Reading a nanobody interface on a Nocardia chagasin-domain protein

The surface this nanobody covers is made mostly of beta strands, with a few loop residues alongside, and it mixes hydrophobic side chains with polar and charged ones. It belongs to a proteinase inhibitor I42 chagasin domain-containing protein from Nocardia, and the sequence shown may be just one domain. Every structure and outcome here is computed, with each verdict resting on a prediction model's interface score rather than an experiment.

Target: MVRMTLTATVGEVFEIDLKSTPTTGYRWQPTDLPAGIELTESTFTPIPDAEPGDGGTQHFRLRGTTRGHYTIEFRLERSWNNEAVDTHTTDIDIT

Starting nanobody: QVQLQESGGGLEQAGDSLRLSCAASGLPISRYSMGWFRQAPGKEREFVAYIGSSGSLLYYTNSVKGRFTISRDNAKNTVYLQMNSLKPEDTAVYYCARLLFFNGAEEPSNWDYWGQGTQVTVSS

Predicted structure:
């Protein structure tokens, strides 16, 4: 998807699913979540029939607590030193 | 056996309404984001609407905002597109699809199942 502004309803949980290869030492982390957006859960699901070194999906469940316009940033970081090598941003309207 | 099946297309007049359905069989969609796309003759397939797995996260392309509504019924394993105030430029084959990864939506492989499409024709 090209850069898009999504919408979600205040108080309702929504999910952002990011492709991840954590065995390479990199994981997505939300960065400086704006006031009005909270992370409620973060889980990982490996691909079916995964072998060591295979990836999966990081599931981020979030909730907007205040109506507004937000940019949510995730950084792909090395797990041992938090060096960031990529960024994913999502523009979202909480209504 | 395992597929997305669109239905509900037809010939309509401008200003009419139409509801499309996308039923999944042998394929769970309840934990997945879903989208509607359309392809007019001689044009590339374009993105129309998106709905997250919980039904809460939504997107509409600008040309359909305020006229189209995407919804889902996870108990029926079905996604809907309510199309109001139809215009001739809405004429296209409409497809539903399942998304695996949000951060790779520009990659064709991240839409892992597609329906066969349903024709919507709107005459002026």

Residues are numbered sequentially along each chain, without an antibody numbering scheme. At the start, the binder's CDR2 lies along the target's early strands: L57 rests on target L6, F14 and I92, and L58 pairs its backbone with target T7. In CDR3, F102 pairs its backbone with target D17. Each design is made from, and compared with, the best so far, called the incumbent.

What does F102L/N110E do to the starting nanobody? The modelled interaction gets stronger, and this design becomes the incumbent. F102 lay against the target's L6, I16, H88 and T90. The smaller leucine touches target M4 and I16 and keeps the backbone hydrogen bond to D17. E110, also in CDR3, grazes target K19, where asparagine had no steady contact. A better-fitting hydrophobic side chain or a weak charge attraction could be responsible, but the edits are not tested apart.

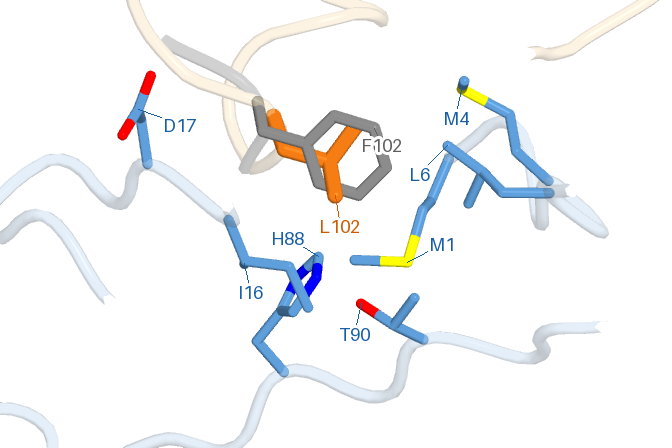
F102L is shown with the old side chain in gray, the new one in orange and target residues, including M4, L6, I16 and D17, in blue. These views use one predicted model apiece and draw its polar contacts as dashes; the description keeps to bonds found in a majority of the models.

How does Y59D/E110Q compare? It is inferior by the score and is dropped. In CDR2, D59 still reaches the target's M4 and L6, but it offers these nonpolar side chains a carboxylate in place of an aromatic ring, probably a poor exchange. Q110 also gives up the faint contact with target K19.

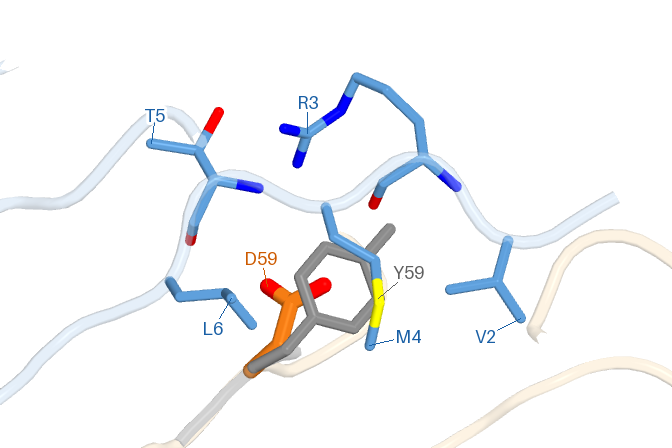
Y59D is shown beside target M4, T5 and L6.

What follows from S56F/Y59V? The pair is predicted to destabilize the complex greatly. Binder S56 hydrogen-bonded to the target's E12 and the backbone of V13, whereas phenylalanine has no hydroxyl and simply leans on T9 and E12. V59 stays against target M4 and L6. A new salt bridge from binder K65 to target D93, with lost contacts at binder Y50, S54 and L57, suggests that the fit has shifted. The incumbent stays.

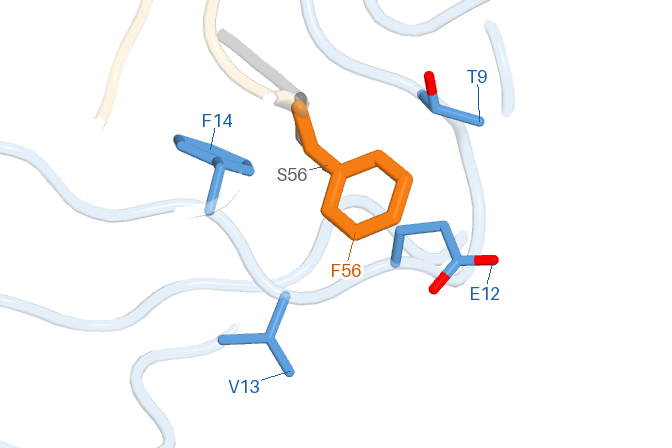
S56F is shown with target T9, E12, V13 and F14.

What happens with L57D/E106L? The modelled interaction becomes far weaker, and the binder can no longer be placed with confidence. L57 sat among the target's L6, F14 and I92, a hydrophobic patch where burying an aspartate should be costly. E106 in CDR3 touched target M1, so its replacement may contribute too.

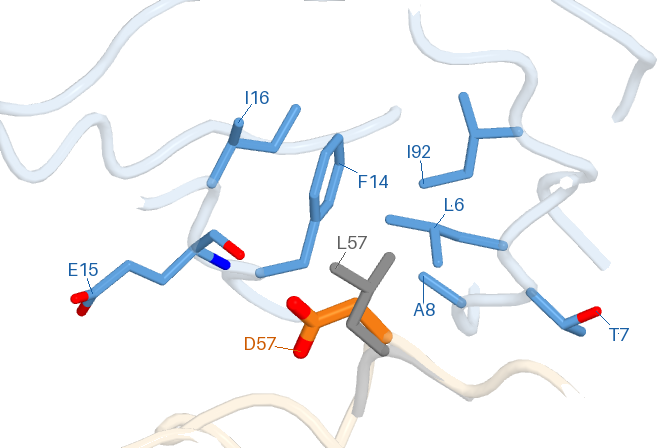
L57D is shown near target L6, F14 and I92.

And with L57V/E110R? This design is far inferior by the score, with no reliable binding arrangement. Valine is hydrophobic but shorter than leucine, and may not reach into the patch around target L6 and F14. Arginine also puts a positive charge where E110 approached the target's positive K19. Either could hurt.

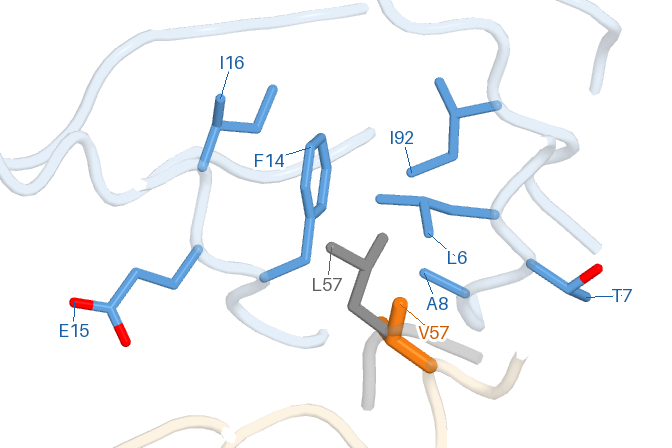
L57V is shown with target L6, F14, I16 and I92.

What is the effect of S53H/S54W in CDR2? The score is essentially unchanged, so the incumbent is kept. H53 preserves serine's hydrogen bond to target E15 and adds one to D17. W54 trades a hydrogen bond to the backbone of target V13 for packing against V13, E15 and R61, while binder S56 loses its bond to target E12. This edge appears to have room for large side chains, with gains and losses perhaps cancelling.

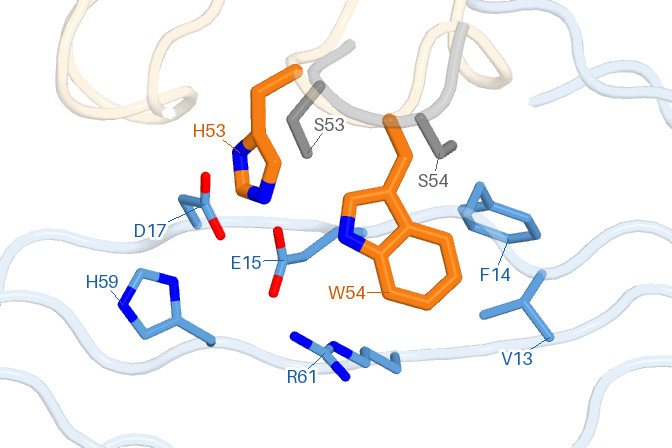
S53H and S54W are shown with target V13, E15, D17 and R61.

How does L57F/E110D fare? It is predicted to destabilize the complex severely, leaving the binder's position uncertain. Phenylalanine keeps position 57 nonpolar, but its rigid ring may not fit where leucine nestled against target L6, F14 and I92. D110 retains the negative charge of a residue that only brushed target K19, which makes L57F the likelier cause.

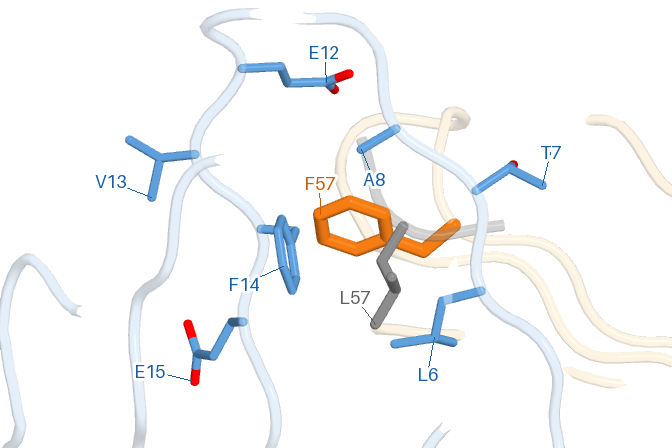
L57F is shown near target L6, A8 and F14.

What about L57V/L100V? The modelled interaction is much weaker, and again no dependable pose emerges. L100 in CDR3 had only glancing contact with the target's D17 and T57. The same valine at binder position 57 has now fared badly with different partners, pointing to the loss of leucine there without isolating it.

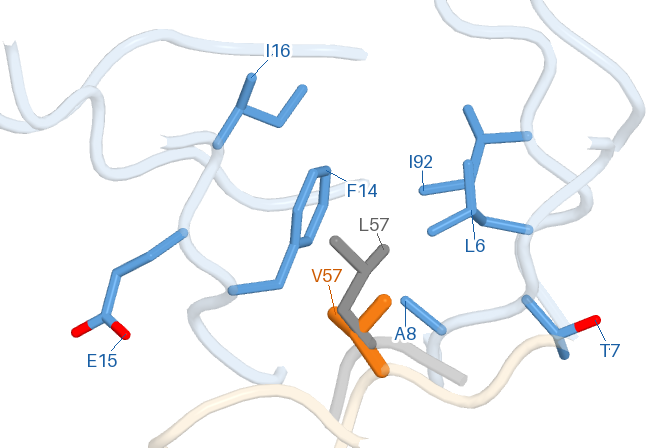
L57V is laid onto the incumbent's pose, near target L6, F14 and I92.

Where does Y50L/F101Y land? It is superior by the score and takes over as the incumbent. In CDR3, F101 lay against the target's K19 and T57, and tyrosine keeps both while adding L18. A ring with a polar tip plausibly suits this partly polar surface. In CDR2, Y50 touched target L6, but leucine finds no steady partner, and the binder also loses the contacts of S56 with target F14 and L57 with target I92. These contacts do not fully explain the gain.

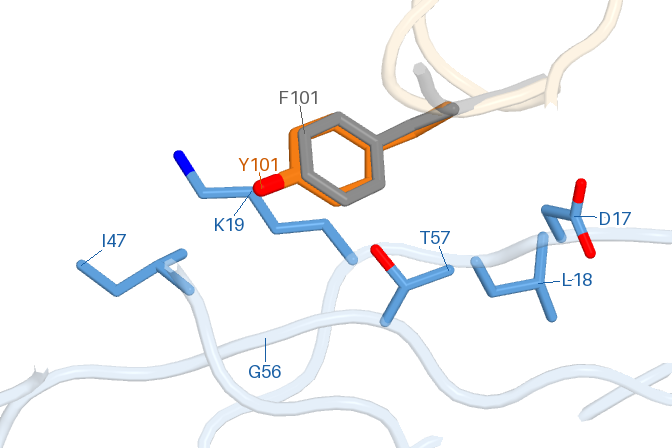
F101Y is shown with target L18, K19 and T57.

What comes of L57N/L102W? The modelled interaction weakens drastically, with no trustworthy placement of the binder. Asparagine brings a polar amide to the spot where L57 met target L6 and F14. Tryptophan puts a much bulkier group where L102 met target L6 and I16. Both edits disturb the same hydrophobic surface, so their effects cannot be separated.

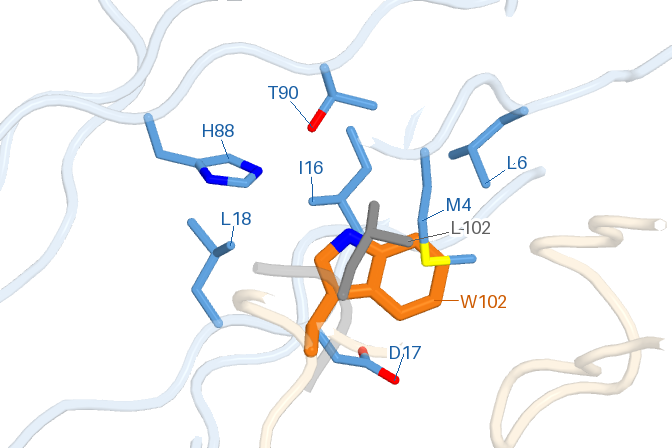
L102W is shown with target L6, I16, D17 and H88.

What does Y101F/E106Q do? The predicted stability is about the same, and the incumbent holds. F101 touches the target's L18, K19 and T57 just as tyrosine did. Q106 stays against target M4 and adds a hydrogen bond to the backbone of V2. Unless the edits offset each other, the tyrosine hydroxyl matters little, which cautions against crediting the earlier gain to F101Y alone.

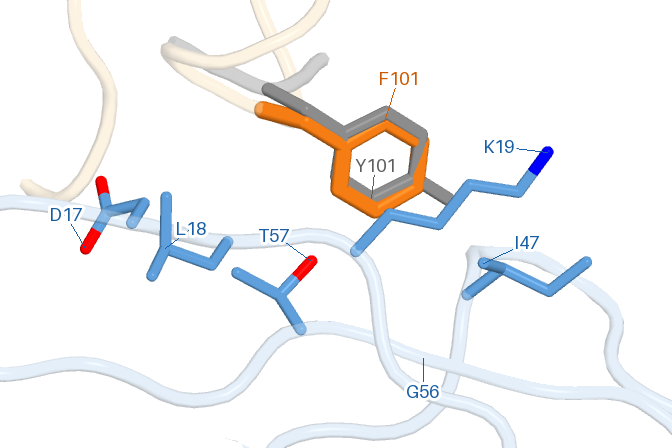
Y101F is shown beside target L18, K19 and T57.

How does S56E/L100V perform? By the score it is far inferior. Binder S56 hydrogen-bonded to target E12. Glutamate bonds to target T9 and lies against E12, V13 and F14, but in doing so it brings its negative charge close to that of E12. V100 skims target D17 and T57 as leucine did, so repulsion is the more plausible explanation, despite the added contact.

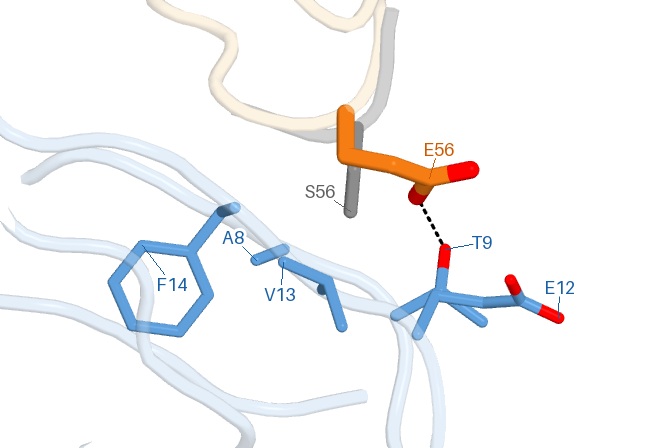
S56E is shown with target T9, E12, V13 and F14.

What happens when CDR3 takes Y101W/N103W? A large destabilization of the complex is predicted. W101 keeps the target's L18 and K19 but loses T57. N103 sat against target L18 and H88, whereas W103 contacts W28 instead. Between them, binder L102 loses touch with target I16, suggesting that the bulky rings disturb how the loop sits.

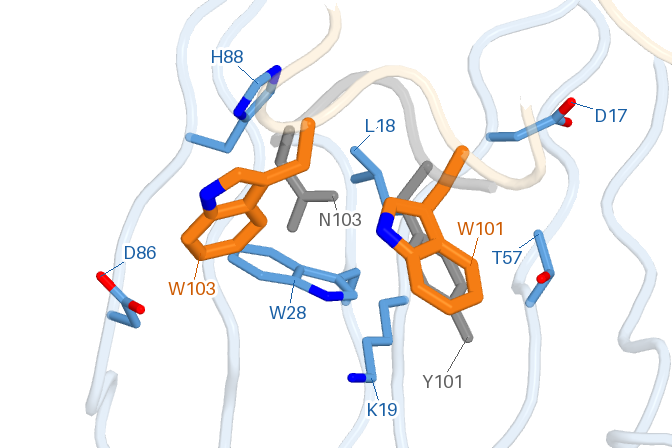
Y101W and N103W are shown with target L18, K19, W28 and H88.

How does Y59S/L102R compare with the incumbent? The modelled interaction gets weaker. S59 hydrogen-bonds to the backbone of target T5 but gives up tyrosine's packing on M4 and L6. R102 retains target L6 and the backbone bond to D17, yet loses I16, and binder N103 slips off target H88. The new hydrogen bond apparently does not repay the lost nonpolar contact.

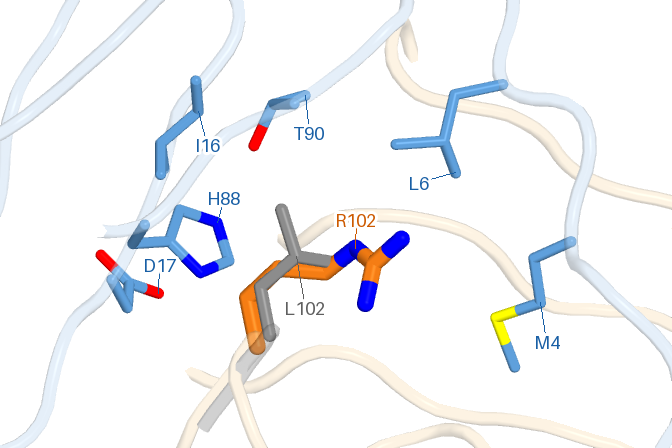
L102R is shown near target L6, I16 and D17.

What is the result of S56E/N103Y? It is predicted to destabilize the complex sharply, and the pose becomes unreliable. Glutamate again replaces the serine that bonded to target E12, while tyrosine adds bulk where N103 met target L18 and H88. Charge repulsion and crowding are both plausible, though no contacts are available to check them.

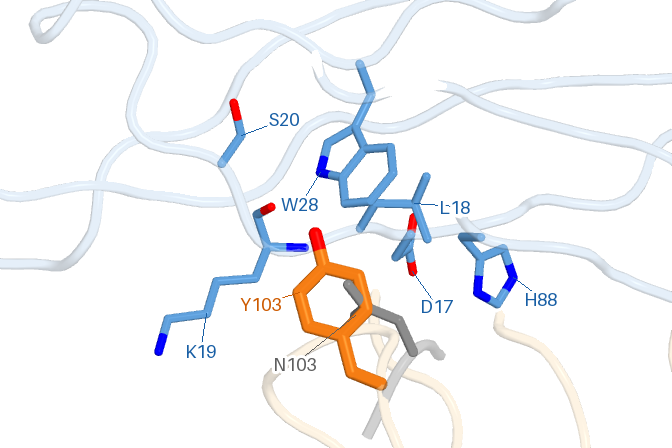
N103Y is laid onto the incumbent's pose, near target L18, W28 and H88.

What about N103T/A105I? The modelled interaction grows stronger, making this the new incumbent. In CDR3, A105 touched only the target's M4, and the longer isoleucine reaches L6 as well. T103 makes lighter contact with target L18 and H88 than asparagine did. Elsewhere, binder Y59 gains target T5 and framework residue F47 loses M4. Fuller coverage of the hydrophobic surface is a reasonable explanation, although the compact threonine may also help.

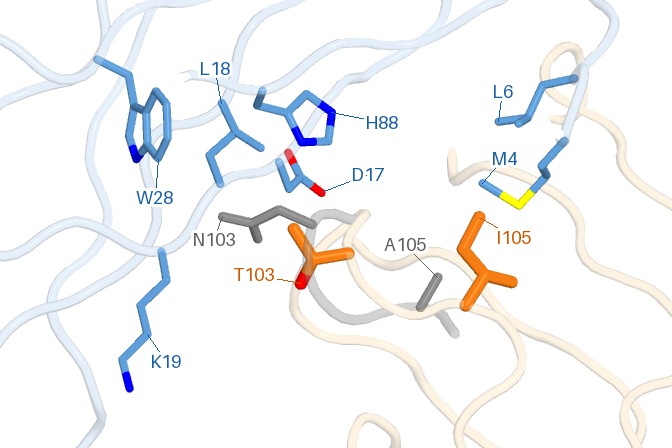
N103T and A105I are shown with target M4, L6, L18 and H88.

How does R31K/L102N turn out? It is inferior by the score and is not carried forward. In CDR1, R31 lightly touched the target's acidic E15 and D17, while lysine makes no steady contact. N102 keeps target I16 and the backbone pairing with D17, and adds another hydrogen bond to that backbone, but it loses L6. Binder T103 settles against target H88. As with arginine, a polar side chain at 102 seems a poor substitute for leucine, though R31K may share the cost.

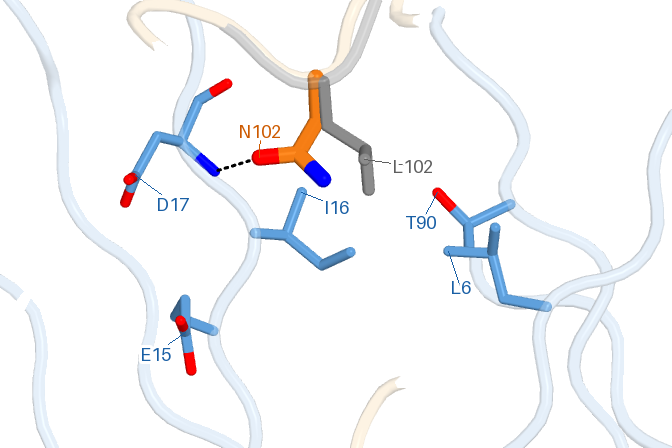
L102N is shown with target L6, I16 and D17.

The best design overall is therefore the one produced by N103T/A105I, which carries Y50L/F101Y/F102L/N103T/A105I/N110E relative to the start. It is far superior to the starting nanobody by the score, and its interface is predicted with confidence.

Final nanobody: QVQLQESGGGLEQAGDSLRLSCAASGLPISRYSMGWFRQAPGKEREFVALIGSSGSLLYYTNSVKGRFTISRDNAKNTVYLQMNSLKPEDTAVYYCARLLYLTGIEEPSEWDYWGQGTQVTVSS

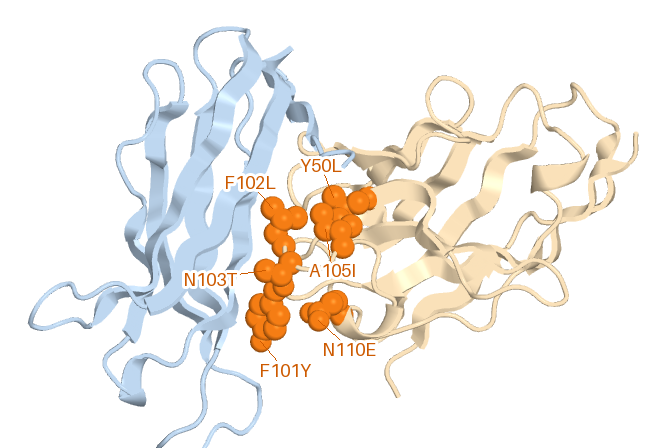
The whole final complex is shown with the target in pale blue, the binder in pale orange and the side chains that differ from the start as orange spheres.

On this target, the predictions favor a binder that covers the hydrophobic surface of M4, L6, F14 and I16, with backbone hydrogen bonds from binder L58 to target T7 and from binder L102 to target D17. Binder L57, Y59, L102 and I105 all converge on target L6. Leucine at 57 looks the least replaceable, since every design that changed it lost a reliable pose. The favored side chains are an aromatic ring at 59, leucine at 102 and isoleucine at 105, with tyrosine or phenylalanine at 101 against target L18, K19 and T57.

Around that core, the predictions favor serine at binder position 56 and a compact residue such as threonine at 103, while 53 and 54 tolerate larger groups. They argue against a negative charge beside target E12, bulky rings at 56 or 103, and trading hydrophobic packing at 59 or 102 for polar contacts. Because the edits came in pairs, these preferences are inferences from patterns across designs.